Student: The target is an SDR family NAD(P)-dependent oxidoreductase from Actinomycetes: MTTWLITGCSTGLGRALAQAVLARGDNAVVTARDVSKLQDLATEFPTTALAVALDVTEQSQIEAAMKEAEERFGAVDVLVNNAGYGYRAAIEEGDDGDVRALFDTNVFGPVAMIKAVLPAMRSRRSGAIVNISSIGARICPPGSGYYSATKTALEGPVRLVAEGTEASGNLRDSGGARCIPDGFCGAFADAICPGDPGLRRDGREASQGK

The starting design is a 72-residue minibinder: MRPFDPLSIPPSPDDAADAPDFSPEEARSFVEAYETPDGKIVNTPPDLPTDERGARLIVLVVRRGLRARAAR

Folding the sequences together gives this model.
């Protein structure tokens, strides 16, 4: 029995992943800023689903979510960093406040989540961290530089976790940098909204159909 | 940190529900995985499908990775 914690579960891939995990009989801590979006999952899977309100930019909410997850299931085996949003502006037109908020959600939030799960994963020498970068876009038009930077910062070959593999000593091939040599390997997403534009909001109004 | 190809791990009976709709080459294009002393890191590119197919691939990769580490 594996326990997953998934950020951004109200729609899209996060919700599809929560459903797949629960359908297999695993435990899922399903999270969103608006937990009301998750009540149907908690009702359908009352033993294995735990719905938790979580904004990854709020440290007190991270701590509360981890406490609830550990009290209910004992451990978090898998962290899925899926919460995030796209952003488009020419570099000189990017509002500093909006850019900082983008980095808070897309970079510092996931890093804080990793910091929250790592001590237990290190103690038991087991776990998985999944970093999702597929928020809607494949090839970005000009103006997606800030969003691309957030994905590079999170998805770079340098793990946000301490100690890499020690199997090869300190020799690291550039294989973990496959995205970096291309400079293009896919984090050029624009705004996330192919059917649900509320990803970067609390999601209260995201239920406007298409 | 060591590159890790979860799709080279032999399938098990538990994988059947998560069999991807992708060719092995396509599935590898959606996953970049690494093994660490503390577990696994899995990154996905931005073109991973955001529906059930993408979700099943993530479940497959993670479960194989956790299984392989437990067996080490």
């Amino acid at each position: 029995m594996t326990t997953w914690l998934i950020t951004g579960c109200s729609t899209g891939l996060g919700r599809a992943l929560a459903q797949a995990v629960l359908a297999r009989g695993d435990n899922a801590v399903v999270t969103a800023r608006d937990v009301s979006k998750l009540q149907d999952l908690a009702t359908e899977f009352p033993t294995t689903a735990l719905a938790v309100a979580l904004d990854v930019t709020e440290q007190s909410q991270i701590e509360a979510a981890m406490k609830e997850a550990e009290e209910r299931f004992g451990a978090v085996d898998v962290l899925v960093n899926n919460a995030g949003y796209g952003y488009r502006a020419a570099i000189e037109e990017g509002d500093d406040g909006d850019v900082r908020a983008l980095f808070d959600t897309n970079v510092f939030g996931p890093v804080a989540m990793i910091k929250a799960v790592l001590p237990a994963m290190r103690s038991r020498r087991s776990g998985a961290i999944v970093n999702i970068s597929s928020i809607g876009a494949r090839i970005c038009p000009p103006g997606s530089g800030y969003y691309s930077a957030t994905k590079t910062a999170l998805e770079g070959p340098v793990r946000l976790v301490a100690e890499g593999t020690e199997a090869s000593g300190n020799l690291r091939d550039s294989g973990g940098a496959r995205c970096i040599p291309d400079g293009f390997c896919g984090a050029f997403a624009d705004a996330i909204c192919p059917g649900d534009p509320g990803l970067r909001r609390d999601g209260r109004e995201a239920s406007q159909g298409k | 940190m060591r590159p890790f190809d979860p799709l080279s791990i032999p399938p098990s009976p538990d994988d059947a529900a998560d069999a991807p709709d992708f060719s092995p080459e396509e599935a590898r294009s959606f996953v970049e995985a690494y093994e660490t002393p503390d577990g696994k890191i899995v990154n996905t590119p931005p073109d991973l499908p955001t529906d059930e197919r993408g979700a099943r691939l993530i479940v497959l990769v993670v479960r194989r990775g956790l299984r392989a580490r437990a067996a080490r």

How does it sit?

Tutor: All structures and binding effects here are computed, not measured. The binder's second strand pairs with the target's backbone from G127 to S133, using K40, V42 and T44. Its second helix lays A55, I58 and V62 over a hydrophobic patch of target W4, L13, A16, L17 and V78. Binder D18, D38 and R63 form salt bridges with target R24, R122 and D26, respectively.

Student: In a binder loop, D47 has no steady contact and L48 grazes target L13. Can I order D47E+L48Y without worrying about losing binding?

Tutor: No, predicted binding drops sharply, and the variant finds no reliable placement. Both side chains grow, so crowding is possible, but the contacts don't explain the loss.

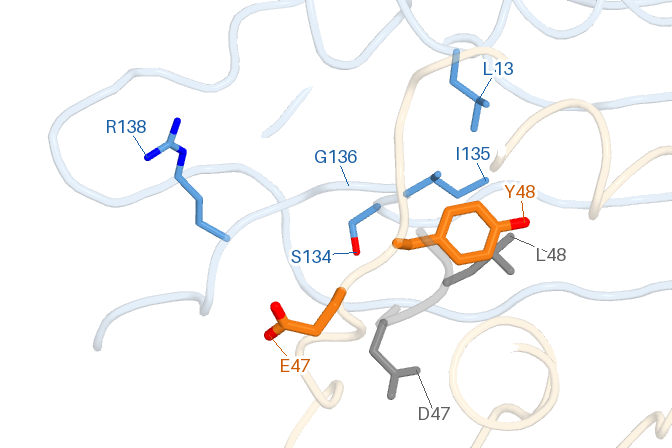
D47E+L48Y near target L13, S134 and I135, with old side chains gray, new ones orange and target residues blue. These views use one predicted model apiece and draw its polar contacts as dashes; the text goes by what most predictions agree on, which may be fewer bonds.

Student: Binder R2 has no lasting contact, and P45 brushes target S133 and S134. What's the outcome of the loop replacements R2P+P45E?

Tutor: A large predicted reduction, with no dependable pose. Proline restricts the backbone, so adding one and removing another may reshape both loops.

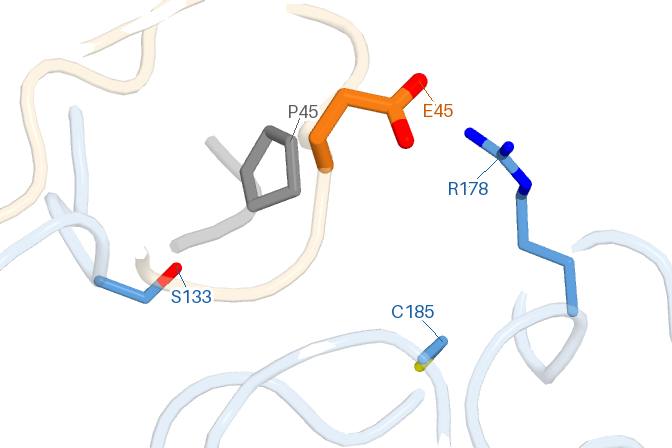
P45E overlaid on the earlier pose, near target S133, R178 and C185.

Student: Binder P46 skims target S133, S134 and A137, while T50 rests on target L13 and shares a backbone hydrogen bond with it. If this loop carried P46A+T50P, would binding get stronger?

Tutor: No, it is expected to weaken, and the pose becomes uncertain. Proline lacks an amide hydrogen and could disturb that backbone pairing, though P46A may contribute.

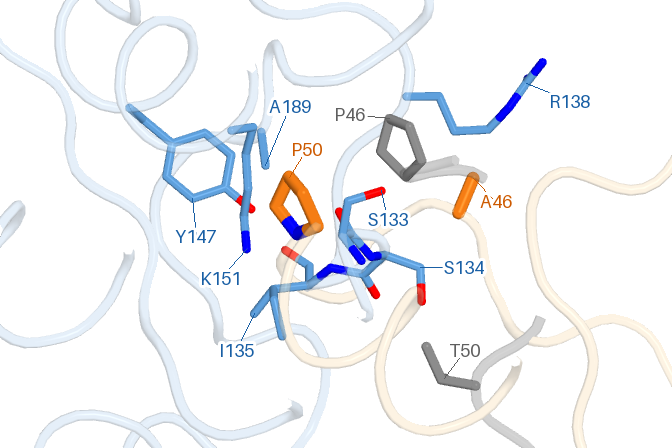
P46A+T50P overlaid on the earlier pose, near target S133, S134 and I135.

Student: Binder loop residue P37 lies against target T165, and T50 holds target L13. Is P37D+T50D better, worse or the same as the running best?

Tutor: Much worse in the prediction, with no clear placement. A charge beside the target's hydrophobic L13 may be costly, but neither replacement is tested alone.

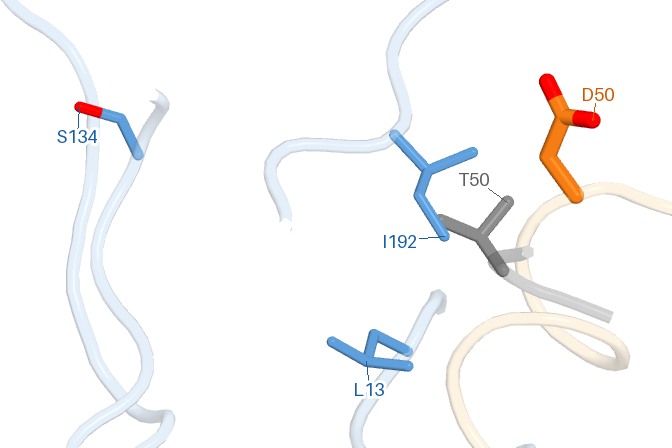
T50D with target L13, S134 and I192.

Student: On the binder's second helix, A55 meets target A16 and L17, and I58 meets target L13 and L17. Can I order A55E+I58L without risking binding?

Tutor: No, modelled binding falls steeply, and no trustworthy pose emerges. Glutamate probably suits this nonpolar patch poorly, and leucine's different branching may alter the fit.

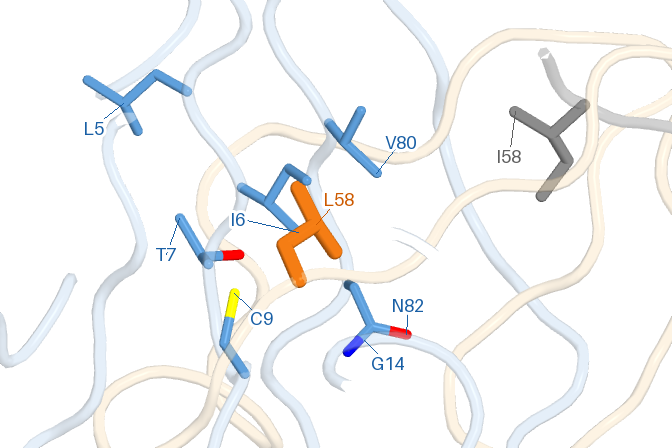
I58L overlaid on the earlier pose, near target T7, G14 and V80.

Student: E32, on the binder's first strand, has no steady partner, while helix residue R69 hydrogen-bonds to the backbone of target R125, near its positive charge. What comes of E32K+R69K?

Tutor: A large predicted loss, with the placement unresolved. Lysine may not reproduce arginine's hydrogen bond, and the charge reversal at 32 could also matter.

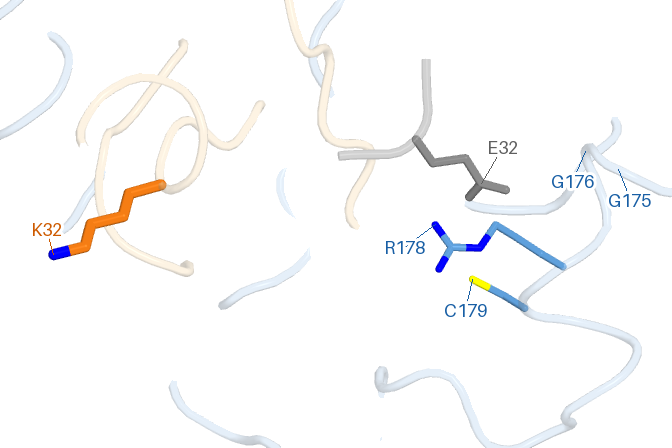
E32K overlaid on the earlier pose, near target G175, G176, R178 and C179.

Student: F30, in the binder's first helix, has no stable contact, and P45 brushes target S133 and S134. With F30Y+P45D, would binding get stronger?

Tutor: Yes, it is predicted to get much stronger, and this becomes the running best. The pose shifts: Y30 grazes target I135, D45 rests against it, and binder T44 gains contact with target I132. The pair may seat the binder better along this target loop, though neither replacement earns the credit alone.

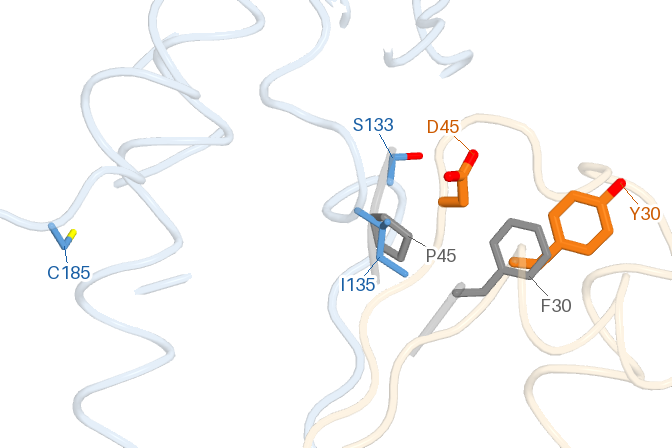
F30Y+P45D with target S133, I135 and C185.

Student: Binder E32 now leans on target I135, while loop residue P3 has no steady contact. How does P3R+E32Q compare with the running best?

Tutor: Much worse for computed binding, with no reliable pose. Glutamine keeps glutamate's size, so the lost charge might matter, as might the arginine replacing a rigid proline.

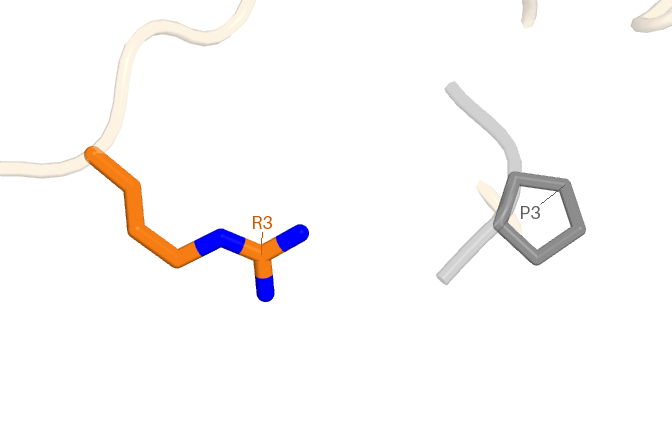
P3R overlaid on the earlier pose, with no target residue close enough to draw.

Student: Binder loop residue D38 lies against target R122, forms a salt bridge with it and pairs with target S126's backbone. Helix residue V59 lightly touches target W4, L17, A20 and V21. Can I order D38I+V59T without losing binding?

Tutor: No, binding is expected to drop. I38 reaches target L118, M121, R122, I129 and V161, and T59 meets target R24. However, the salt bridge disappears, as does binder T50's backbone bond to target L13. Those losses may outweigh the added packing.

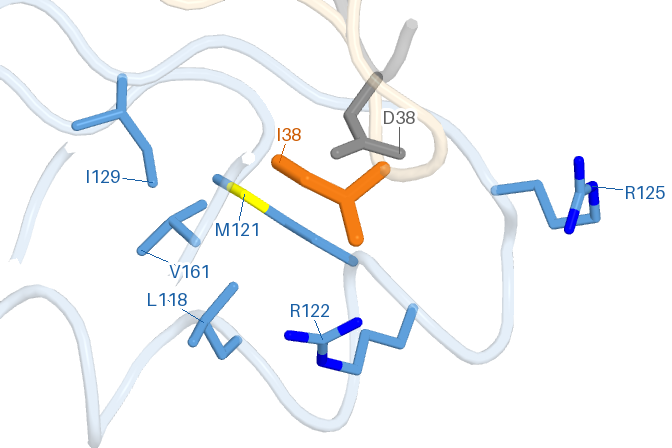
D38I among target L118, M121, R122, I129 and V161.

Student: Binder loop residue D51 skims target L13 and A16, and helix residue L66 sits on target G127. What's the outcome of D51W+L66Y?

Tutor: A large computed reduction, with no convincing placement. The aromatic rings may be too bulky here.

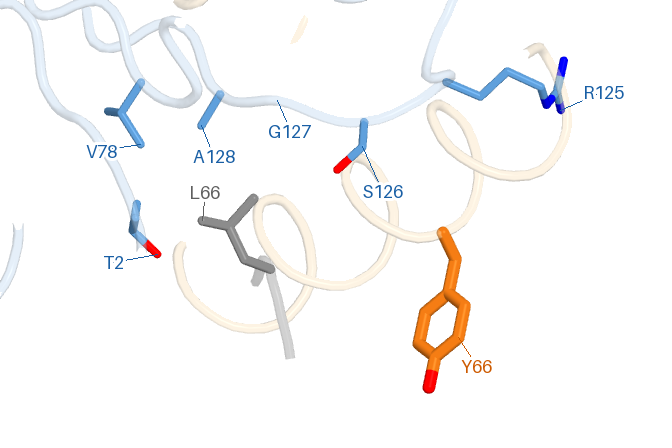
L66Y overlaid on the earlier pose, near target V78, G127 and A128.

Student: Binder V42 pairs with target I129 and N131 and rests on V130 between them, while D45 contacts target I135. Would V42I+D45F strengthen binding?

Tutor: No, it is predicted to weaken greatly. I42 keeps those contacts and F45 meets target R138, but the pose shifts. Binder T44 loses its backbone pairing with target S133 and S134, and binder I41 leaves target V161. A loosened strand is a plausible cause.

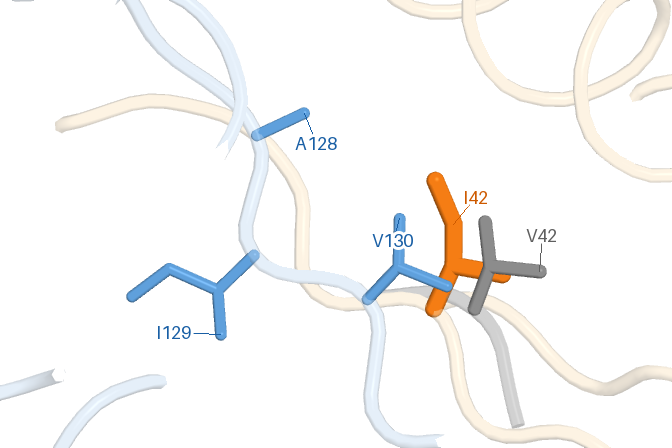
V42I beside target A128, I129 and V130.

Student: Binder T50 still holds target L13, and R69 bonds to target R125's backbone. Is T50Y+R69M better, worse or the same as the running best?

Tutor: Far worse, as modelled, and its position is uncertain. Methionine cannot donate arginine's side-chain hydrogen bond, and tyrosine may crowd the loop.

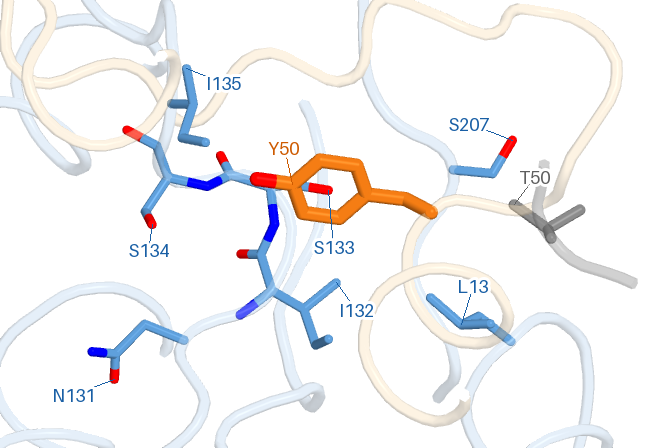
T50Y overlaid on the earlier pose, near target L13, I132 and S133.

Student: Binder K40 pairs with the backbone of target G127 and I129, and D51 grazes target L13 and A16. Can I order K40E+D51E without worrying about binding?

Tutor: No, expect a steep drop. The binder shifts, and E51 reaches target G12 and L13, but E40 has no steady contact and binder I41 and T44 lose contacts too. A negative charge near binder D38 might unsettle the strand.

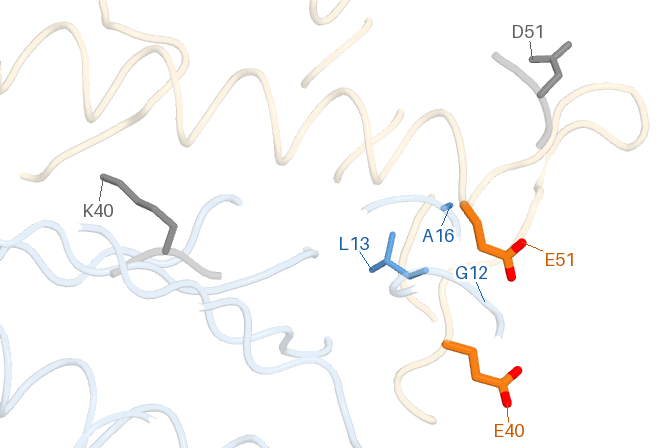
K40E+D51E with target G12, L13 and A16, the old binder overlaid on the new pose.

Student: Binder L48 only brushes target L13, as V59 does target W4, L17, A20 and V21. What's the outcome of L48F+V59I?

Tutor: A large predicted reduction. Both larger side chains press more fully against those neighbors, and I59 adds target R24. But the pose shifts: despite new hydrogen bonds nearby, binder T44 loses its backbone pairing with target S133 and S134, and binder I41 leaves target V161. Filling one patch may pull another out of alignment.

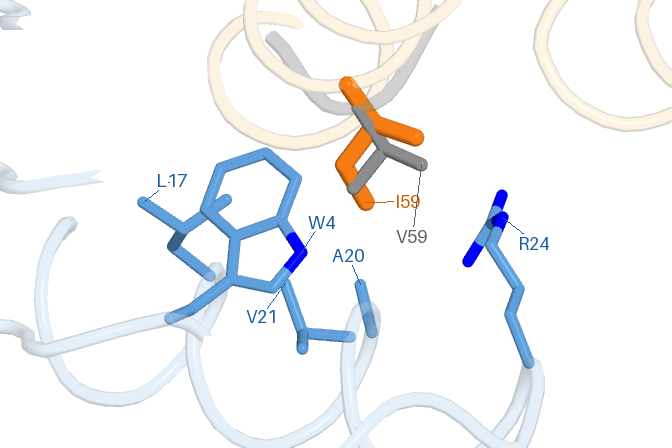
V59I among target W4, L17, A20, V21 and R24.

Student: Binder K40 pairs with target G127 and I129, and V59 skims the patch around target W4. If the binder carried K40I+V59T, would binding get stronger?

Tutor: Yes, predicted binding improves, making this the running best. I40 keeps the pairing and rests on target A128, and T59 settles against target W4. Binder L66 also gains target A128, while binder D18 stops packing against target R24. Isoleucine favors strands and may steady this one. V59T also appears in a losing step, so its own contribution is unclear.

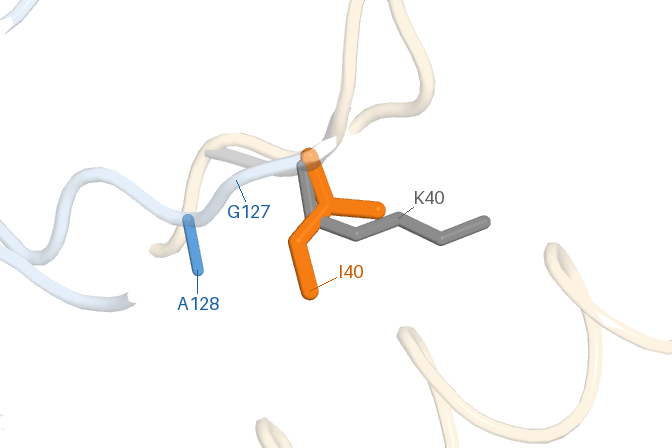
K40I beside target G127 and A128.

Student: Binder D45 now grazes target S133 and I135, and P46 rests on target S133. Is D45F+P46A better, worse or the same as the running best?

Tutor: Worse, by prediction. F45 contacts target I135 and R138, and A46 reaches target I139, but binder T59 leaves target W4. Losing aspartate's polarity or proline's rigidity may cost more than the new contacts return.

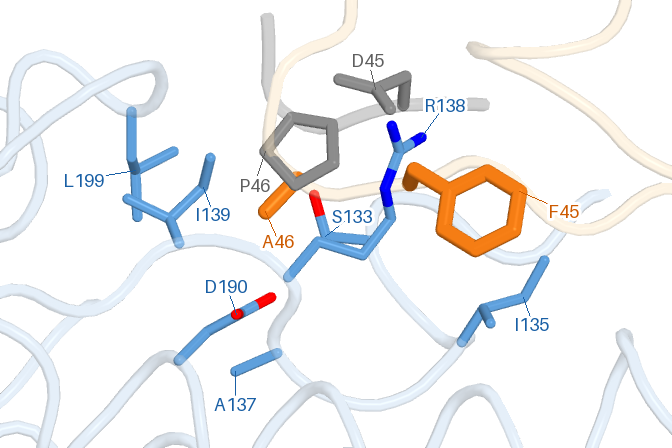
D45F+P46A with target S133, I135, R138 and I139.

Student: Binder D45 lightly touches target S133 and I135, and helix residue E52 brushes target A16. Can I order D45Q+E52K without losing binding?

Tutor: No, computed binding falls sharply, with no dependable pose. The pair makes the binder more positive, which may matter, but such light contacts don't explain the loss.

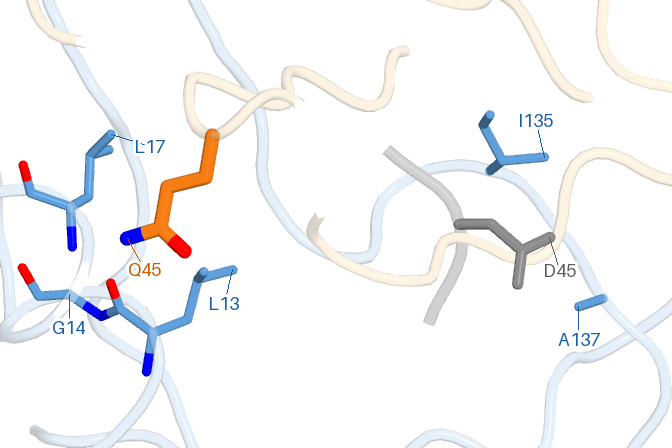
D45Q overlaid on the earlier pose, near target L13, I135 and A137.

Student: Which design is best overall?

Tutor: The one carrying F30Y+K40I+P45D+V59T, predicted to bind far better than the start, with a confidently modelled interface: MRPFDPLSIPPSPDDAADAPDFSPEEARSYVEAYETPDGIIVNTDPDLPTDERGARLITLVVRRGLRARAAR

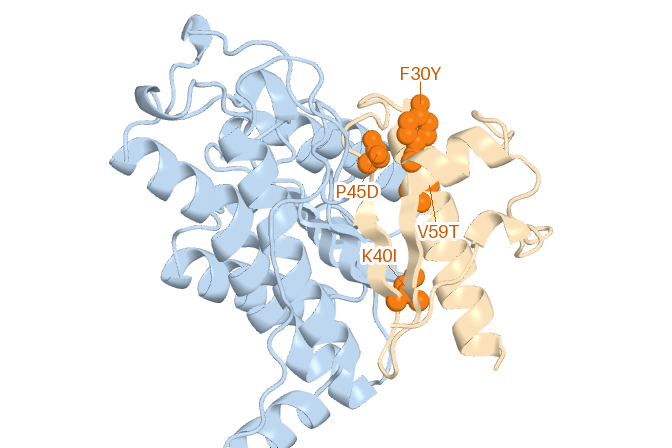
The final complex, with the target pale blue, the binder pale orange and side chains that differ from the start as orange spheres.

Student: What does this target want from a binder?

Tutor: The predictions favor a strand paired along target G127 to I135. Binder I40, I41 and V42 supply branched nonpolar side chains, N43 and T44 supply hydrogen bonds, and Y30 with D45 suits the target's I135 loop. On the helix, they favor compact or aliphatic A55, I58, T59 and V62 over the hydrophobic patch, with L66 against target G127 and A128. Around the edge, binder T50 holds target L13, acidic D15, D18 and D38 meet target arginines, and basic R63 and R69 engage target D26 and the backbone of target R125.

They disfavor charge or aromatic bulk beside the hydrophobic patch, and extra packing gained at the expense of backbone pairing. Every step changes two residues, so these preferences remain inferences about individual positions.